The target is the endoribonuclease YbeY from Planctomycetota.

Target sequence: MAAKHHKPIVVISSSQKAVRVPRKRIAELVDFISRREGERIGSADIAFVDSDDMASMNRRWLDHRGPTDVLSFDMGKDEAAPGISAQLVICGPVAAKQAKDRGLDVQYEILLYVTHGLLHLMGYEDHTIRGGARMHAREEELLREFLKSGKRGRP

Starting nanobody, numbered sequentially along the chain: QVQLQESGGGLVQAGGSLRLSCAASGTTFKFYNSGWYRQAPGKQREWVAGIYLTGRTDYADFVKGRFTISRDNAKNTVFLQMNSLKPEDTAVYYCNRQDLGEDPDYAPWGKGTQVTVSS

Folding the sequences together gives this model.
Amino acid sequence: MAAKHHKPIVVISSSQKAVRVPRKRIAELVDFISRREGERIGSADIAFVDSDDMASMNRRWLDHRGPTDVLSFDMGKDEAAPGISAQLVICGPVAAKQAKDRGLDVQYEILLYVTHGLLHLMGYEDHTIRGGARMHAREEELLREFLKSGKRGRP
Amino acid sequence: QVQLQESGGGLVQAGGSLRLSCAASGTTFKFYNSGWYRQAPGKQREWVAGIYLTGRTDYADFVKGRFTISRDNAKNTVFLQMNSLKPEDTAVYYCNRQDLGEDPDYAPWGKGTQVTVSS
């Protein structure tokens, strides 16, 4: 029986102050997505950065895309740990601005960015209109389920 | 224009220590995954240690407890502290910043730095 689940190692760093980083909720979300997608996540390293740091990492992309969402990339070590090794970079100020512009809770926007990055690593694509619509729909479905399942700890 | 330069290698007796440095120019280590690799004559290059964008570290089993990777963002430098060296650690050591896929800032492999551990 392949029901035994290994919790992902989730490490979060922050060098920005635009948003409060919900560390515990993010760790819970990573585990939740792994379970719902049936994809083992061995680890997730997630860095919250300010706009200057994001721009310095994406100088080429900045000229064409501006300060953006989530970057995801692979560590590339020869001996792979079981499951996905996720690395995400999230720009706090961008998340704050996007949430404000859309009239959304910034905490929700952060969880959406994490979900987006993980689904991308699991093979979802947003290069086409159809692929993007599928990915967006799945992101919303997962977050809706996560927030419902997590109400046990709500005030 | 992106270059990574390894230094700090040399000849040392078994049980000794060395500290390797990897300096970057034209790019940065801040918020990038980085790693140390080694290649002994006649063998394939193998991963030794890594430091994640968050500062978390990880090590190959054959160096665990003996080597420590670190990063100094102010100096734009990644280090490998190697203690309790064994003759089996003899190799050319390379650093690299991990590829971001189609990232134009990807640095090619440098010349490396020779570590020779005598028995």

All structures and effects on binding here are a model's predictions, plausible guesses rather than measurements.

When the binder was given R56Q and P104N, it was predicted to bind far worse. In CDR2, R56 had formed a salt bridge with target D45, hydrogen-bonded to S43 and rested against V11, while P104 in CDR3 had no stable contact. The mutant could not be placed reliably on the target. Glutamine lacks arginine's charge, a plausible cause, although losing the proline could also have loosened CDR3.

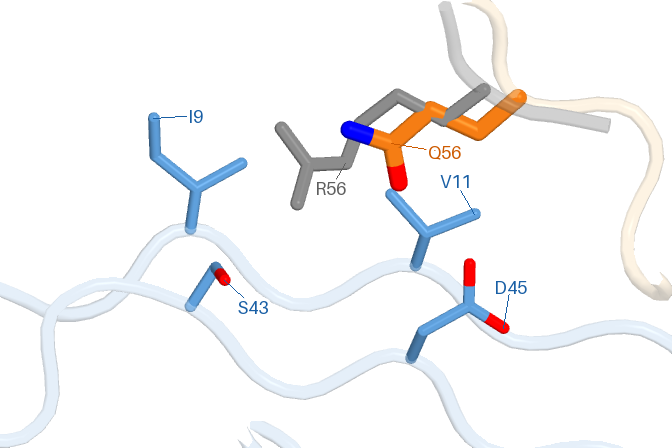
R56Q near target V11, S43 and D45, with the old side chain in gray, the new one in orange and target residues in blue. Each close-up shows one of several predicted models, with close polar atoms joined by dashes; the text follows the consensus of the predictions, so the two can differ.

In the presence of R56G, predicted binding appeared greatly diminished, again without a reliable binding mode. Glycine removed the side chain that had reached target V11, S43 and D45, and it also makes a backbone more flexible. Both losses of R56 fitted the idea that a long, positive side chain was needed beside D45.

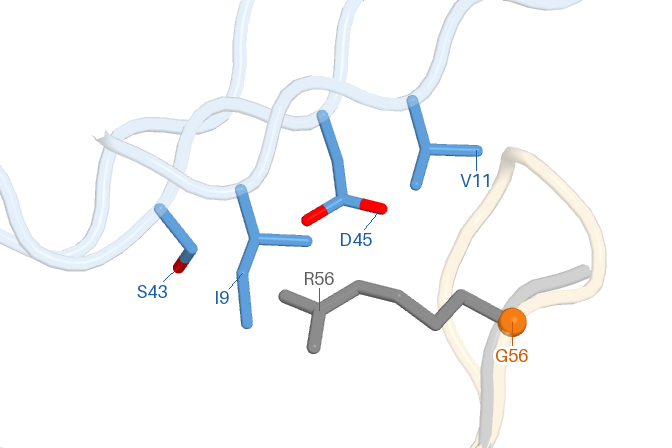
R56G laid onto the template's pose, near target V11, S43 and D45.

Given F31P and T54G, the model expected much weaker binding. In CDR1, F31 had lain against target V49, D53 and M57. In CDR2, T54 had hydrogen-bonded to D45 and touched V11, S13 and I46. The mutant's placement was uncertain, and either the lost ring or the lost threonine side chain could have been responsible.

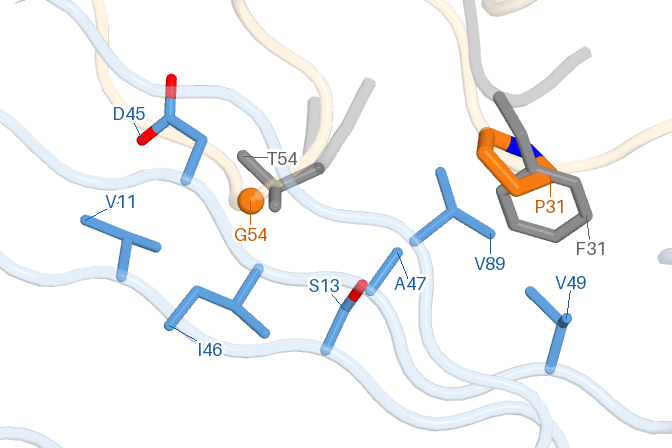
F31P and T54G with target V11, S13, D45, I46 and V49.

The mutant with Y32F and Y52E was set against the template, and its predicted binding was far inferior, with no dependable pose. Y32 in CDR1 had touched target M57 and hydrogen-bonded to its backbone, while Y52 in CDR2 had lain against D45 and M75. Phenylalanine lacks the tyrosine hydroxyl, and glutamate would bring a negative charge close to D45. Their effects could not be separated.

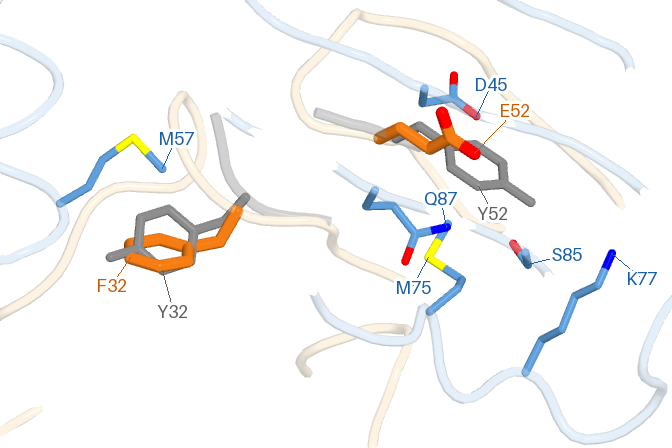
Y32F and Y52E laid onto the template's pose, near target D45, M57 and M75.

For Y32M with T54H, the prediction was a large setback. Methionine could not offer tyrosine's side-chain hydrogen bond to the backbone of target M57, and histidine put a bulky ring where the small T54 had fitted against D45 and I46. Either might explain why the model found no convincing arrangement.

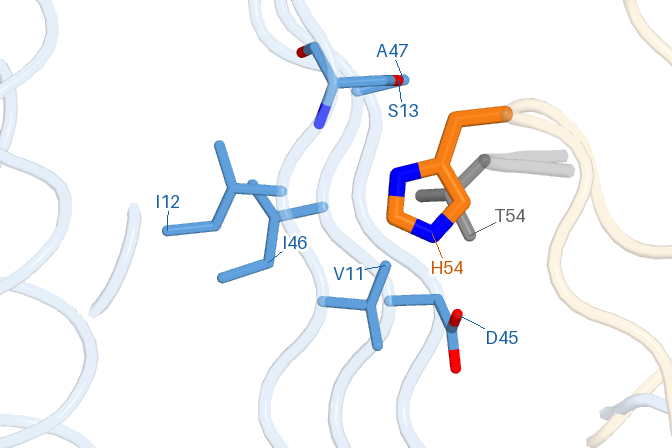
T54H laid onto the template's pose, near target V11, S13, D45 and I46.

When the binder was given Y52S, it was predicted to bind worse. Serine made a hydrogen bond to target D45, but the ring's contacts with D45 and M75 were gone and the binder sat differently. The new bond apparently did not make up for the surface that tyrosine had covered.

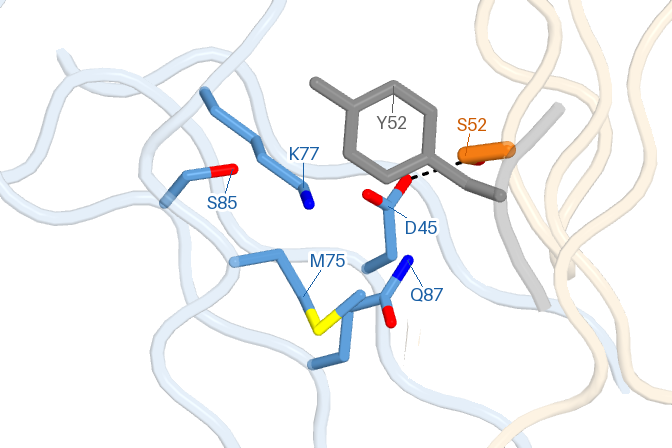
Y52S near target D45 and M75.

In the presence of L53F, predicted binding appeared enhanced, and this mutant became the template. Like the leucine, the CDR2 phenylalanine lay against target D45, A47 and Q87, and its broader ring may have covered these strands more fully. The pose also shifted. Binder F29 gained contact with M57 and R60 in the target's helical region, and binder D99 formed a salt bridge with R60. In exchange, binder F31 lost its contact with M57 and Y32 lost its hydrogen bond there. Some of the benefit may therefore have arisen away from the substitution.

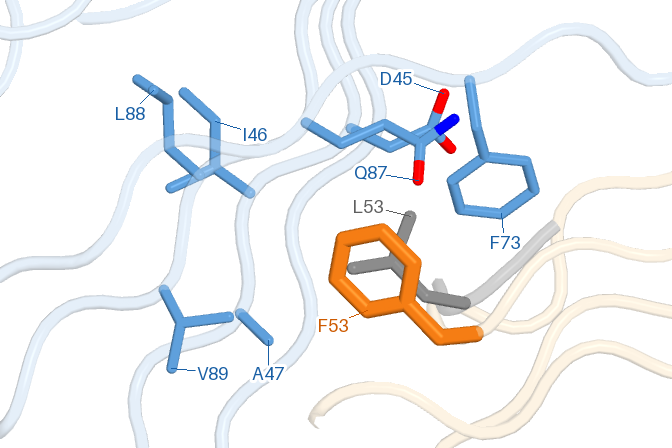
L53F with target D45, A47, Q87 and V89.

Given D58S and D99E, the model expected improved binding, and both were carried into the template. Position 58 in CDR2 gave up a salt bridge with target K77, the serine only grazing A80. In CDR3, E99 kept the salt bridge with target R60 and, presumably through its extra length, also hydrogen-bonded to and rested against W61.

As the pose adjusted, binder F31 regained target M57, framework W47 met A80, and Y52 hydrogen-bonded to D78. Binder L100 lost its contact with target L71, G101 its backbone hydrogen bond with W61, and E102 its salt bridge with R60. The predicted gain belonged to the pair, since neither substitution was tested alone.

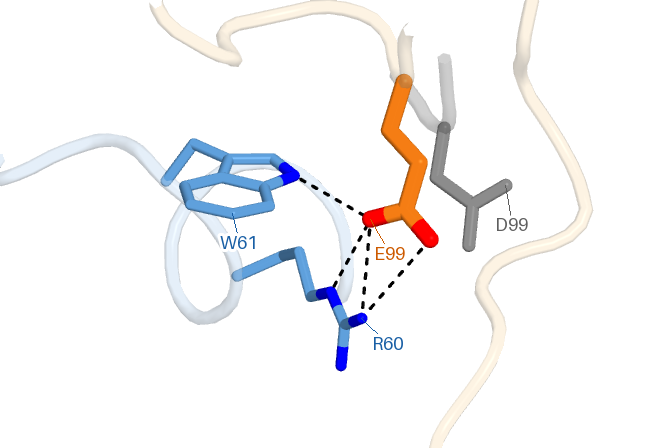
D99E with target R60 and W61.

The G101L mutant was set against the template, and its predicted binding was far inferior. This CDR3 glycine had only brushed target W61, F73 and M75, whereas leucine leaned on R60 and the binder moved. New contacts formed, including hydrogen bonds from binder Y32 and Y37 to the target backbone, but F29 left S56 and M57, and the T27 backbone lost a hydrogen bond to R60. Glycine's small size or flexibility probably let the loop settle without displacing CDR1.

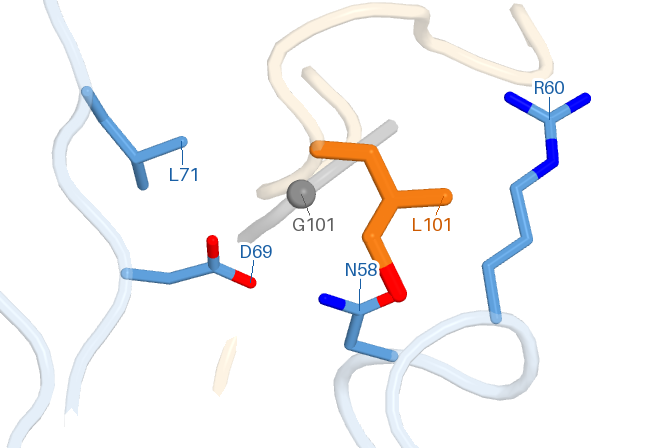
G101L near target N58, R60 and L71, with the old binder laid onto the new pose.

For T54Y with L100I, the prediction was a large setback, and the binder's position became uncertain. T54 had hydrogen-bonded to target D45 and touched I46, in a spot that tyrosine might crowd. L100 in CDR3 had nestled against the hydrophobic M57, F73 and M75, and isoleucine, though equally greasy, branches closer to the backbone. This mutant alone could not show which mattered more.

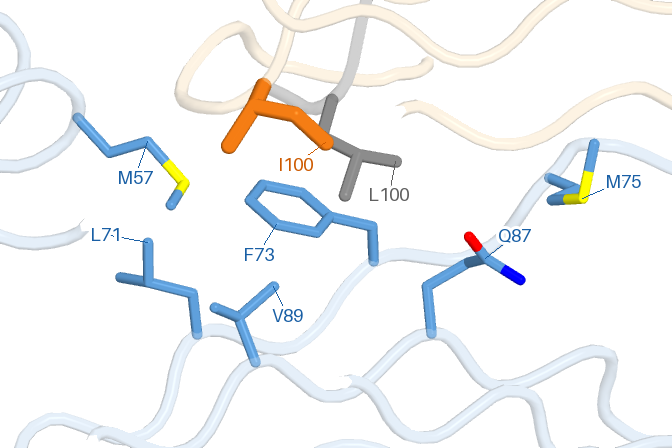
L100I with target M57, F73 and M75.

When the binder was given R56F and E102V, it was predicted to bind far worse, with no trustworthy pose. In this template R56 formed salt bridges with both target D45 and D78, which phenylalanine cannot do. E102 in CDR3 had rested against target W61, and the shorter valine may have contributed to the loss. Still, the result agreed with the earlier replacements of R56.

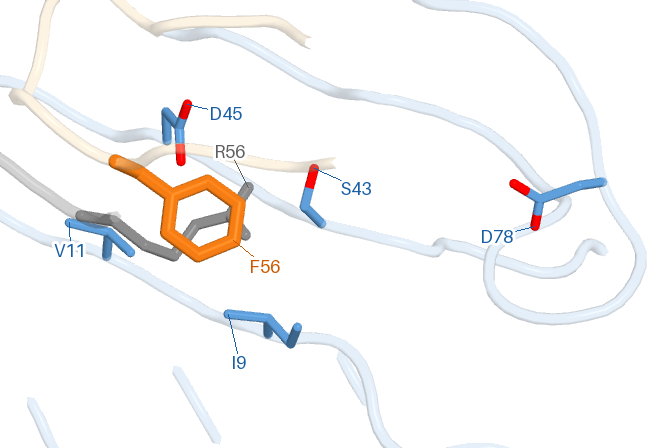
R56F near target V11, S43, D45 and D78.

In the presence of F29L and F53L, predicted binding appeared greatly diminished. F29 in CDR1 had lain across target S56, M57 and R60, but leucine held no lasting contact. Restoring leucine at binder position 53 kept A47 and Q87 but lost D45. The pose shifted, bringing binder T54 against V11 and S13 while T27 lost R60 and W47 left E79 and A80. The reversal probably cost something, given the earlier L53F result, and the lost contacts at position 29 suggested that its ring mattered too.

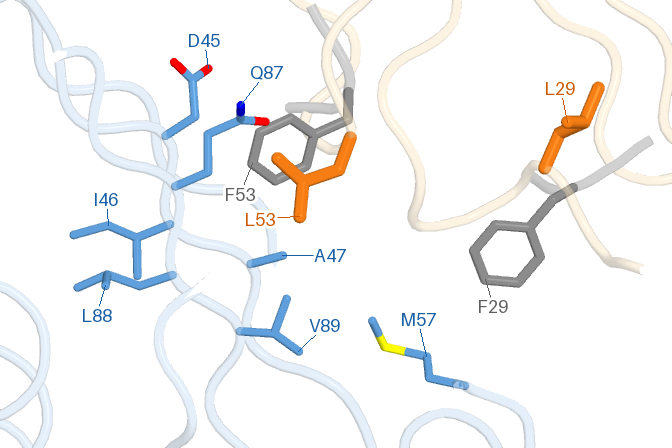
F53L and F29L with target D45, A47, M57 and Q87.

Given S58T and L100P, the model expected much weaker binding. Threonine made fuller contact with target A80 than serine had. Proline kept F73 and gained a backbone hydrogen bond to W61, but no longer reached M57 or M75. The reduced hydrophobic contact seemed the likelier cause, although S58T was not tested separately.

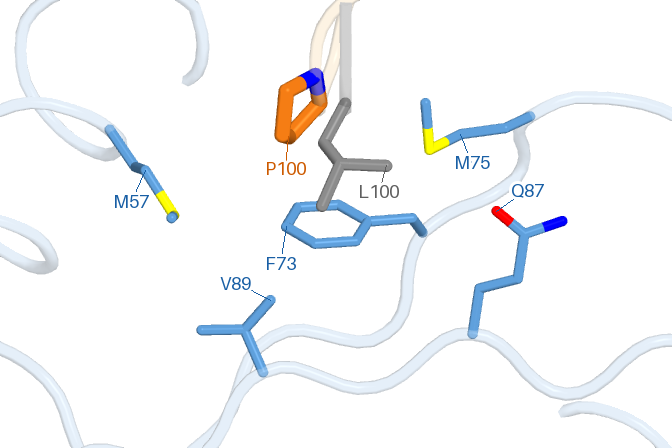
L100P with target M57, F73 and M75.

The mutant with E99R and L100R was set against the template, and its predicted binding was far inferior. R99 lost glutamate's hold on target R60 and W61, as might be expected of a positive charge facing another. R100 touched L71 and F73 and hydrogen-bonded to the M57 backbone, but it lost M75 and brought a charge to a hydrophobic patch. The binder moved, and its T27, F29 and E102 also lost contacts. Both substitutions plausibly contributed.

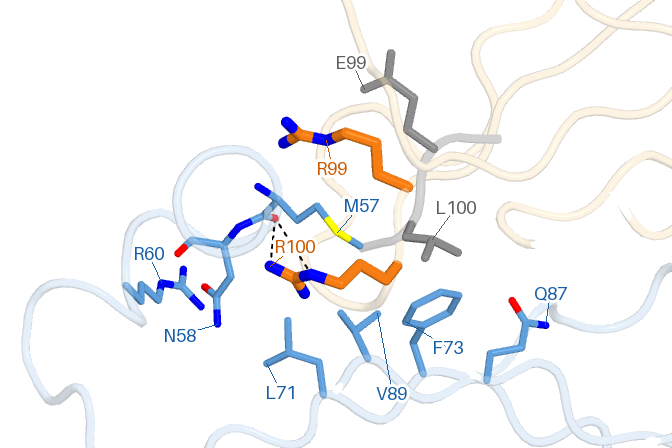
L100R and E99R with target M57, R60, L71 and F73.

For L100I alone, the prediction was a setback. Isoleucine lost leucine's contacts with target M57, F73 and M75 and only skimmed Q87 and V89, although binder T54 gained V11. With size and hydrophobicity unchanged, shape was the likely difference. The loss was milder than with T54Y and L100I together, suggesting that the tyrosine had added harm of its own.

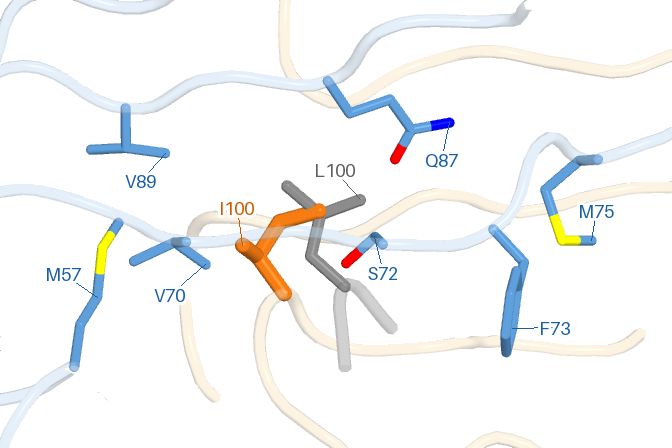
L100I with target M57, F73, M75, Q87 and V89.

The best design carried L53F, D58S and D99E. It was predicted to bind far better than the starting nanobody, and its interface was modelled with confidence.

Final sequence: QVQLQESGGGLVQAGGSLRLSCAASGTTFKFYNSGWYRQAPGKQREWVAGIYFTGRTSYADFVKGRFTISRDNAKNTVFLQMNSLKPEDTAVYYCNRQELGEDPDYAPWGKGTQVTVSS

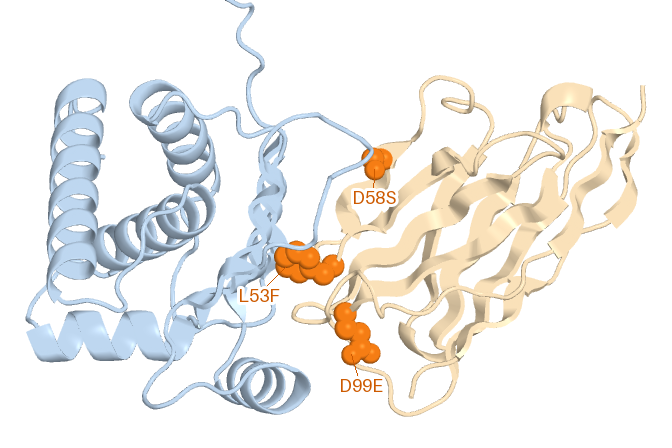
The final complex, with the target in pale blue, the binder in pale orange and the side chains that differ from the start as orange spheres.

The predictions favor a binder that holds the target's strands with CDR2 and its helical region with CDR1 and CDR3. In CDR2, they favor arginine at 56 beside target D45 and D78, and aromatic rings at 52 and 53, the latter over A47 and Q87. They also favor a small hydrogen-bonding threonine at 54, although that position was only ever changed alongside another. In CDR1, the modelled interface uses F29 and F31 against target M57 and its neighbors, supported by salt bridging from K30 to D53 and hydrogen bonds from T27 to R60 and N33 to Q87.

In CDR3, the predictions favor glutamate at 99 for target R60 and W61 (introduced together with serine at 58), leucine at 100 for M57, F73 and M75, and glycine at 101. They argue against removing R56, shrinking the aromatic side chains, placing like charges together, reshaping L100 or adding bulk at 101. A new hydrogen bond was not enough when a mutant also gave up close nonpolar contact.